# Fitting a nanobody to the surface of ThiS

An aspartate sits on a helix of ThiS, a thiamine biosynthesis protein from Betaproteobacteria, with a leucine beside it and a strand nearby. That patch was the site for this nanobody design. Every structure and every verdict on binding here comes from computation, with no experiment behind it.

Target sequence: MIAAHINGTIRQVETGTTIFNLVKDLDIAHKKIALEINGEIIPHSQFESRILQDGDQIEIVTAVGGG

Starting nanobody: QVQLVESGGGSVQAGGSLRLSCAASGNTDSIKFMGWFRQAPGKEREGVAALSSSGRITYYADSVKGRFTVSLDNAKNTVYLQMNSLKPEDTALYYCAATTRFMLDGLLKPEKYKYWGQGTQVTVSA

Co-folded model of the target and the binder:
């Protein structure tokens, strides 16, 4: 497990989790989203290759009111 | 149409361990997150731990970090809460909960969870 900040909350994430896995688990893969890691916008083309790292600060914004 | 049944509660002395189980049935494929909550007498229900239905994402309340572990079985229809180094303050009625909506935040907020079990009592004596 690694620790990642997701929208201001520290969460434990399985080592080797990609951005693709993350958005699938959060059930937002079908939504129009913007995703930043450490202040950098990550394009969809990188979702399958970008592995979450310990201490990553992730901000996710959805087009329709998030929970 | 999700039913949750907790088990594994009981009495234990401080420093001891218990393992709670939550069996999910019904439309379990719709579940996105499951969580454990607890309510002590005279207090509001509070979140303890949560996990995504894949098991890849977990989150813990500060009060239980390093002592409690949430996990899934192979079929991902049963969630466990391993409680180690128990304290009298952990005494509560423990609930399993599930939600079918995505959870960007509020993983330990009871109002985000749609389905609830009836609870299992955990009592920790000094």
């Amino acid at each position: 497990m690694i620790a990642a900040h997701i929208n201001g909350t520290i969460r434990q994430v399985e080592t080797g989790t990609t951005i693709f896995n993350l958005v699938k688990d959060l059930d937002i893969a079908h939504k129009k989203i913007a995703l930043e890691i450490n202040g950098e916008i990550i394009p969809h083309s990188q979702f399958e290759s970008r592995i979450l790292q310990d201490g990553d600060q992730i901000e996710i914004v959805t087009a329709v009111g998030g929970g | 149409q999700v039913q949750l049944v907790e088990s594994g509660g009981g009495s234990v002395q401080a420093g001891g361990s218990l393992r709670l189980s939550c069996a999910a049935s019904g439309n379990t494929d719709s579940i996105k997150f499951m969580g454990w909550f607890r309510q002590a007498p005279g207090k509001e229900r509070e979140g303890v731990a949560a996990l995504s239905s894949s098991g890849r994402i977990t989150y813990y309340a500060d009060s239980v970090k390093g002592r409690f572990t949430v996990s899934l079985d192979n079929a991902k229809n049963t969630v466990y809460l391993q409680m180690n180094s128990l304290k009298p303050e952990d005494t509560a009625l423990y609930y399993c909960a599930a939600t079918t909506r995505f959870m960007l935040d509020g993983l330990l907020k009871p109002e985000k969870y749609k389905y609830w079990g009836q609870g299992t009592q955990v009592t920790v004596s000094a």

Numbering runs sequentially along each chain, without an antibody scheme. The aspartate is target D25, which the nanobody's CDR2 loop surrounded at the start. All substitutions were in the nanobody, each round building on the best design so far.

## Round 1

K32F/F33Y/I57T/L107P touched all three CDRs. K32 had a salt bridge to target D27, F33 rested on target L26, and I57 and L107 met target R11. The variant came out far behind in the prediction, with no reliable placement. Losing both a charge pair and hydrophobic bulk may explain it.

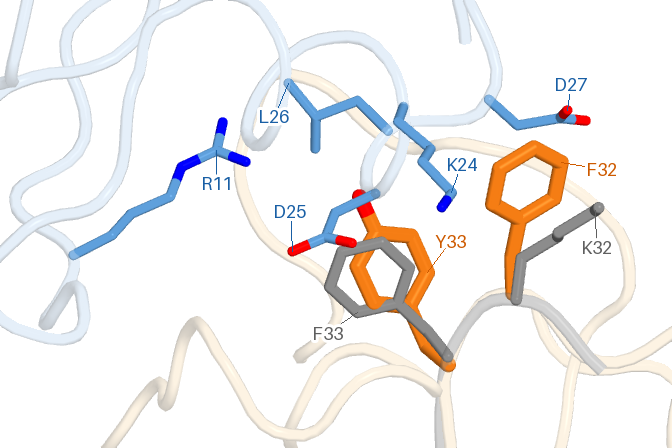
K32F/F33Y overlaid on the earlier pose near target L26 and D27, with old side chains gray, new ones orange and target residues blue. Dashes in these pictures mark polar contacts in a single prediction; the description keeps to bonds found in a majority of the models.

## Round 2

In R56D/I57S/D105I, R56 had formed a salt bridge with target D25, I57 had nestled against target L22 and L26, and D105 had grazed target R11. The changes were predicted to diminish binding sharply, and the pose became uncertain. An aspartate at 56 would probably repel D25, while serine offers the leucines little.

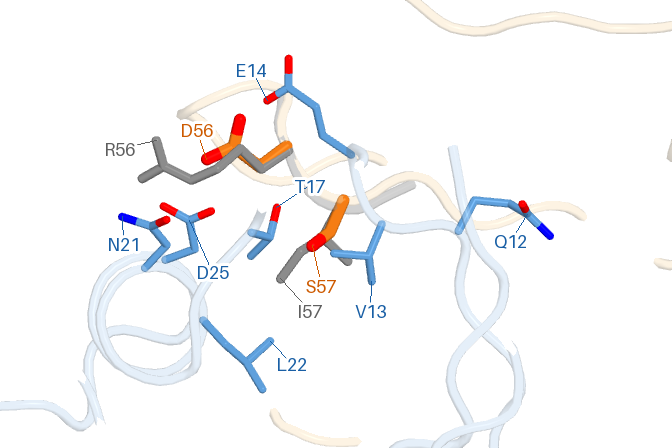
R56D/I57S overlaid on the earlier pose near target L22 and D25.

## Round 3

K32H/T58Q/M103E/L107S replaced the lysine paired with target D27, a threonine backbone-bonded to target Q12, a methionine without steady contacts, and the leucine against target R11. This design came out ahead in the prediction and was carried forward.

H32 hydrogen-bonded to the backbone of target D25 and D27, and S107 to target R11. Q58 kept the backbone bond and reached target M1, while E103 had no lasting partner. The new hydrogen bonds plausibly helped, though no substitution was isolated.

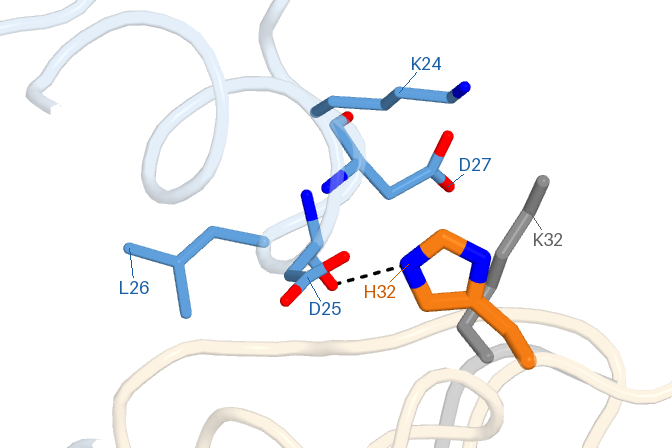
K32H beside target D25 and D27.

## Round 4

H32F changed only the CDR1 histidine bonded to the target backbone at D25 and D27. The result was expected to be a much weaker binder and could not be placed with confidence. Phenylalanine keeps a ring but has no side-chain hydrogen-bond donor, suggesting that this spot needs polarity.

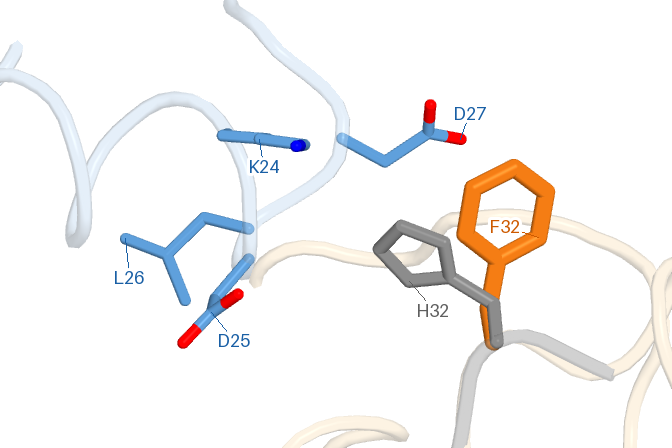
H32F overlaid on the earlier pose near target D25 and D27.

## Round 5

S52T/S54I/Q58K altered two serines touching target D25 and the glutamine at target M1 and Q12. It was far inferior by the score, without a dependable pose. Isoleucine cannot replace the hydrogen bond S54 made to D25, one possible cause.

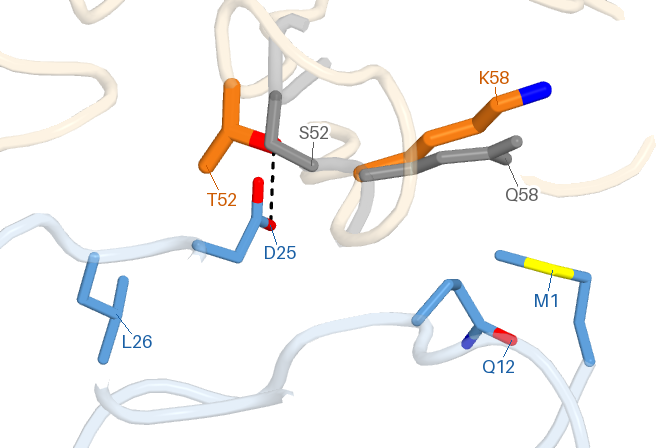
Q58K and S52T near target M1, Q12 and D25.

## Round 6

Before G55L/Y59W/S107Q, G55 brushed target E14, Y59 lay on target T9 and R11, and S107 bonded to R11. The variant was predicted to bind far more weakly, and its position was unresolved. All three residues grew, so crowding is possible.

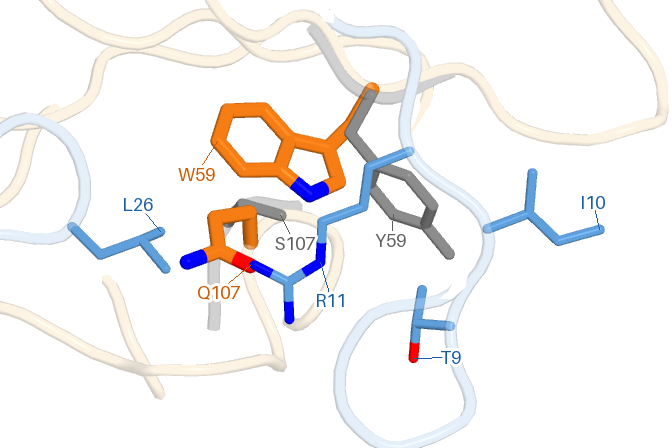
Y59W and S107Q near target T9, I10 and R11.

## Round 7

Q58T restored the original threonine where glutamine had touched target M1 and backbone-bonded to target Q12. The reversal was predicted to boost binding and became the best design so far.

The backbone bond survived and the M1 contact went. Nanobody Y59 regained target I10, and nanobody L104 reached target I6 and N7. Threonine favors extended backbones, which may suit pairing with the target strand. Round 3's gain probably came from its other substitutions.

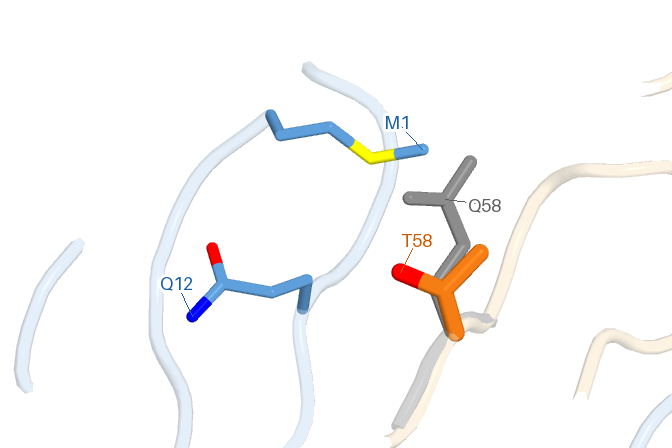
Q58T beside target M1 and Q12.

## Round 8

S52D/G55N/R56K/L104S changed S52 and R56 at target D25, the barely engaged G55, and L104 against target I6, N7, R11 and L26. The prediction put it far behind and settled on no binding mode. An acid beside D25 and a lost hydrophobic side chain are both suspects.

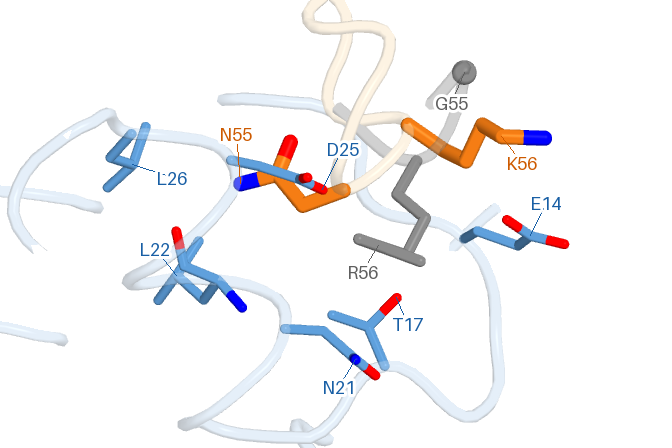
R56K/G55N overlaid on the earlier pose near target E14 and D25.

## Round 9

S54R swapped out a serine that hydrogen-bonded to target D25. By the score, it was greatly inferior. The bond disappeared, the arginine lay close to target K24, and nanobody R56 lost touch with target T17. A positive charge might seem suited to D25, but repulsion from the neighboring lysine likely worked against it.

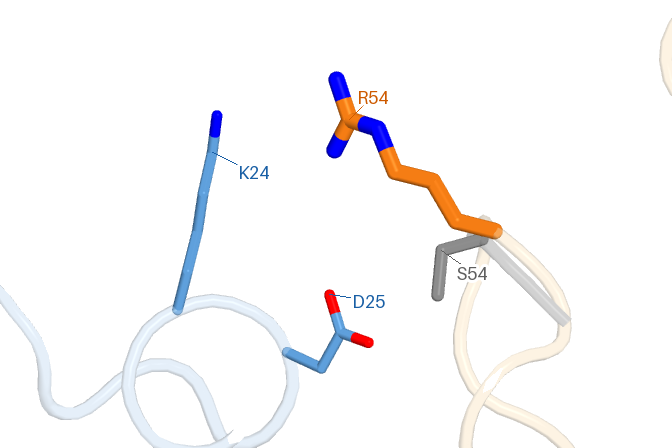
S54R beside target K24 and D25.

## Round 10

S52R/G55Q/R56S/F102L revisited S52 and R56 at target D25, along with G55 at the rim. It also replaced F102 of CDR3, which leaned on target L26 and backbone-bonded to target D27. A much weaker binder was expected, with no trustworthy pose. Moving the arginine from 56 to 52 may not have preserved the salt bridge.

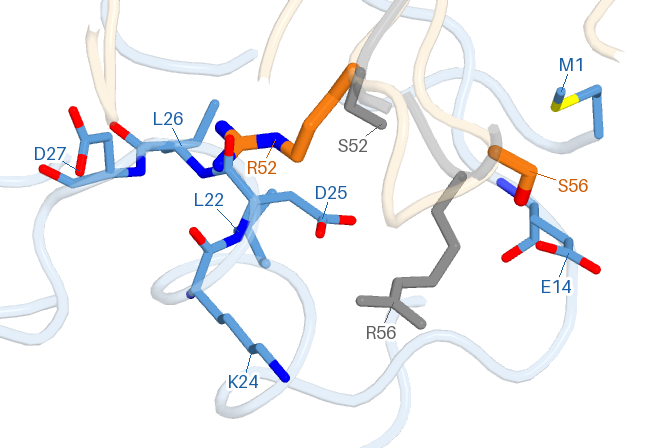
R56S/S52R overlaid on the earlier pose near target E14 and D25.

## Round 11

Y59V replaced the tyrosine spanning target T9, I10 and R11. Predicted binding was greatly diminished. Valine touched only R11, suggesting that the broad ring mattered for covering this strand.

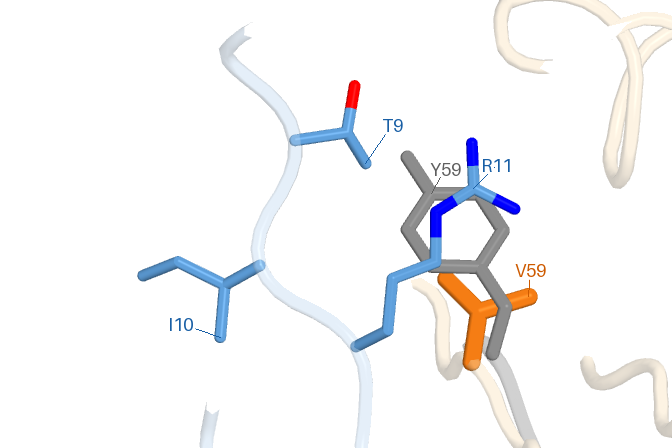
Y59V against target T9, I10 and R11.

## Round 12

S54D/R56L/I57L altered the hydrogen bond and salt bridge to target D25, plus the isoleucine against target L22 and L26. The design fell far behind in the prediction and lacked a credible placement. D25 lost two partners and gained an acidic neighbor, a likely penalty.

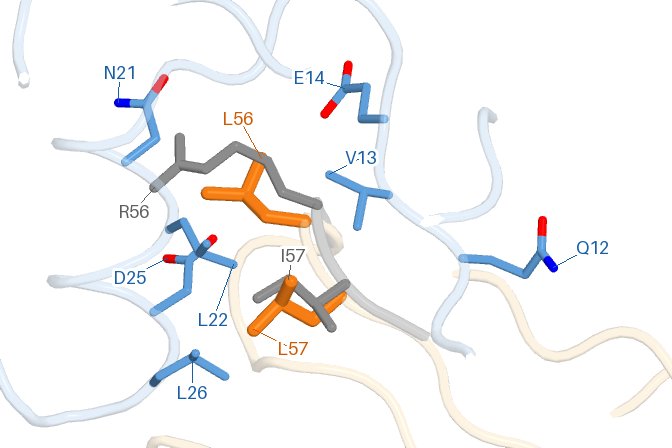
R56L/I57L overlaid on the earlier pose near target L22, D25 and L26.

## Round 13

R56Q/F102K/L104F changed the arginine paired with target D25 and two CDR3 residues resting on target L26. It was predicted to bind much more weakly, leaving the pose in doubt. Glutamine cannot form a salt bridge, and lysine may be a poor neighbor for L26.

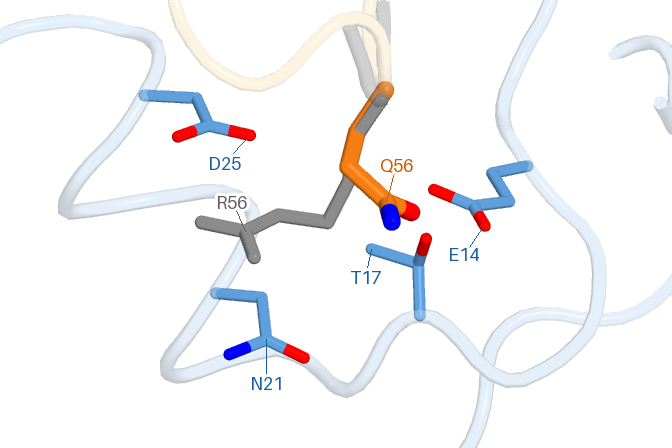
R56Q overlaid on the earlier pose near target E14, N21 and D25.

## Round 14

S54T/T58M/S107D replaced residues hydrogen-bonded to target D25, Q12 and R11, respectively. Predicted to bind more tightly, it became the best design so far.

T54 kept its bond to D25 and added packing there, M58 kept the backbone bond and touched target M1, and D107 formed a salt bridge with R11. Nanobody S52 and R101 gained hydrogen bonds to target D25 and H30, while contacts with target T17 and I6 lapsed. The new charge pair is an appealing explanation, but the three substitutions share the credit.

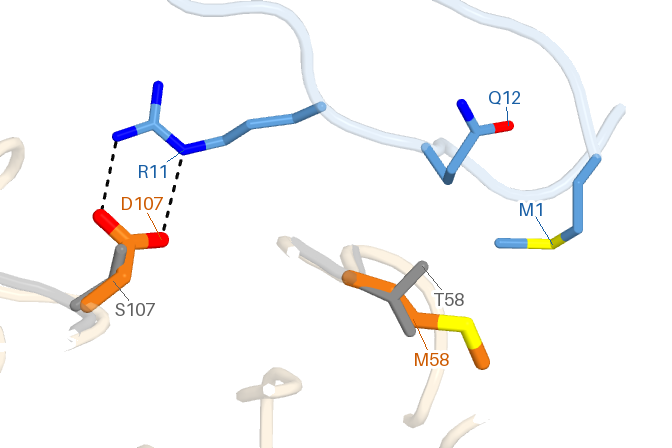
T58M and S107D near target M1, R11 and Q12.

## Round 15

In G55Y/R56K/Y59N/L104G, G55 had skimmed target M1, R56 had paired with target D25, Y59 had covered the target strand, and L104 had touched target N7 and L26. The variant was far inferior by the score, with no convincing pose. Shrinking 59 and 104 probably removed useful packing.

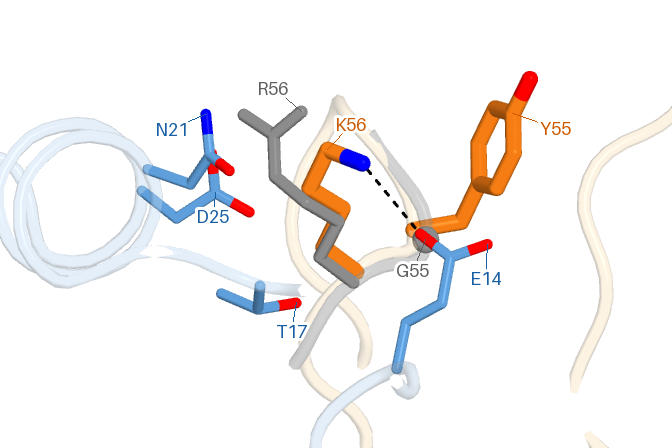
R56K/G55Y near target E14, N21 and D25.

## Round 16

S52R/R56K/R101K changed both S52 and R56 at target D25, plus the arginine bonded to target D27 and H30. The set was predicted to diminish binding severely, and no pose stood out. Lysine keeps arginine's charge with fewer hydrogen-bonding options, and arginine may be too large for position 52.

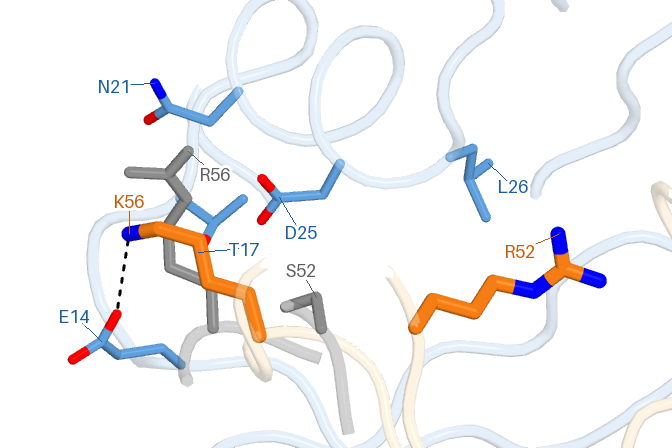
R56K/S52R near target E14, D25 and L26.

## Round 17

Y59F/F102R/L104F/D105G altered Y59 on the target strand, F102 and L104 on target L26, and D105 at the fringe of target R11. The expectation was a far weaker binder, whose placement was unclear. Reshaping the hydrophobic cover over L26 may have hurt, though the contacts cannot settle it.

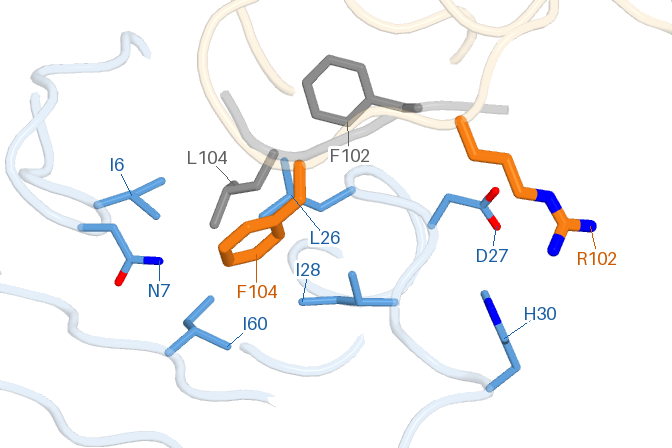
L104F/F102R near target N7, L26 and D27.

## Round 18

R101Y/F102S/L104S replaced the arginine paired with target D27 and both CDR3 residues on target L26. It came out far behind in the prediction, without a secure pose. The likely cost was losing a salt bridge and hydrophobic packing together.

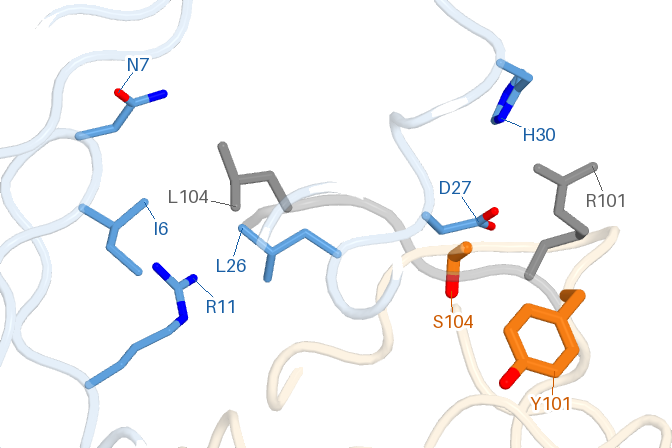
L104S/R101Y overlaid on the earlier pose near target L26, D27 and H30.

## What this target wants

The best design overall came from round 14, carrying K32H/S54T/T58M/M103E/L107D relative to the start. It was predicted to bind far more tightly than the starting nanobody, with a confidently modelled interface.

Final nanobody: QVQLVESGGGSVQAGGSLRLSCAASGNTDSIHFMGWFRQAPGKEREGVAALSSTGRIMYYADSVKGRFTVSLDNAKNTVYLQMNSLKPEDTALYYCAATTRFELDGDLKPEKYKYWGQGTQVTVSA

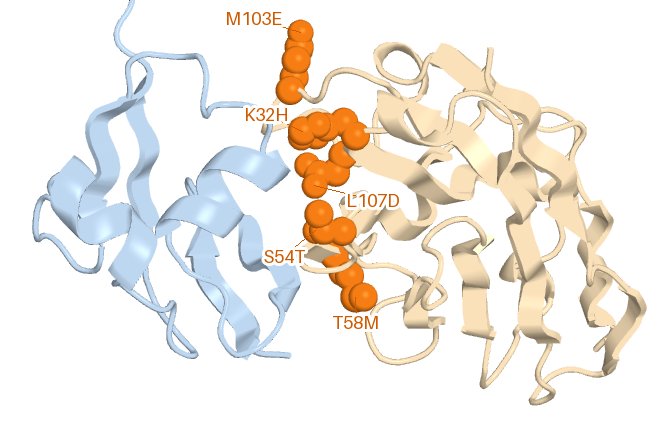
The final complex, with the target pale blue, the nanobody pale orange and changed side chains as orange spheres.

The predictions favor surrounding target D25 with small hydroxyl side chains at nanobody positions 52 and 54 and an arginine at 56. Every variant that replaced R56 fared poorly, though always alongside other substitutions. Nearby, they favor histidine at 32 to bond with the target backbone, and R101 to pair with target D27.

Along the target strand, the favored arrangement has backbone bonds from nanobody 56 and 58 to target E14 and Q12, a tyrosine at 59 across target T9 to R11, and an aspartate at 107 facing R11. Hydrophobic nanobody residues I57, F102 and L104 cover target L26, though none was tested alone.

The clearest things to avoid, each shown by a single substitution, are phenylalanine at 32, arginine at 54 beside target K24, and a small side chain like valine at 59. With less certainty, the predictions also discourage acids next to target D25 and polar replacements over target L26.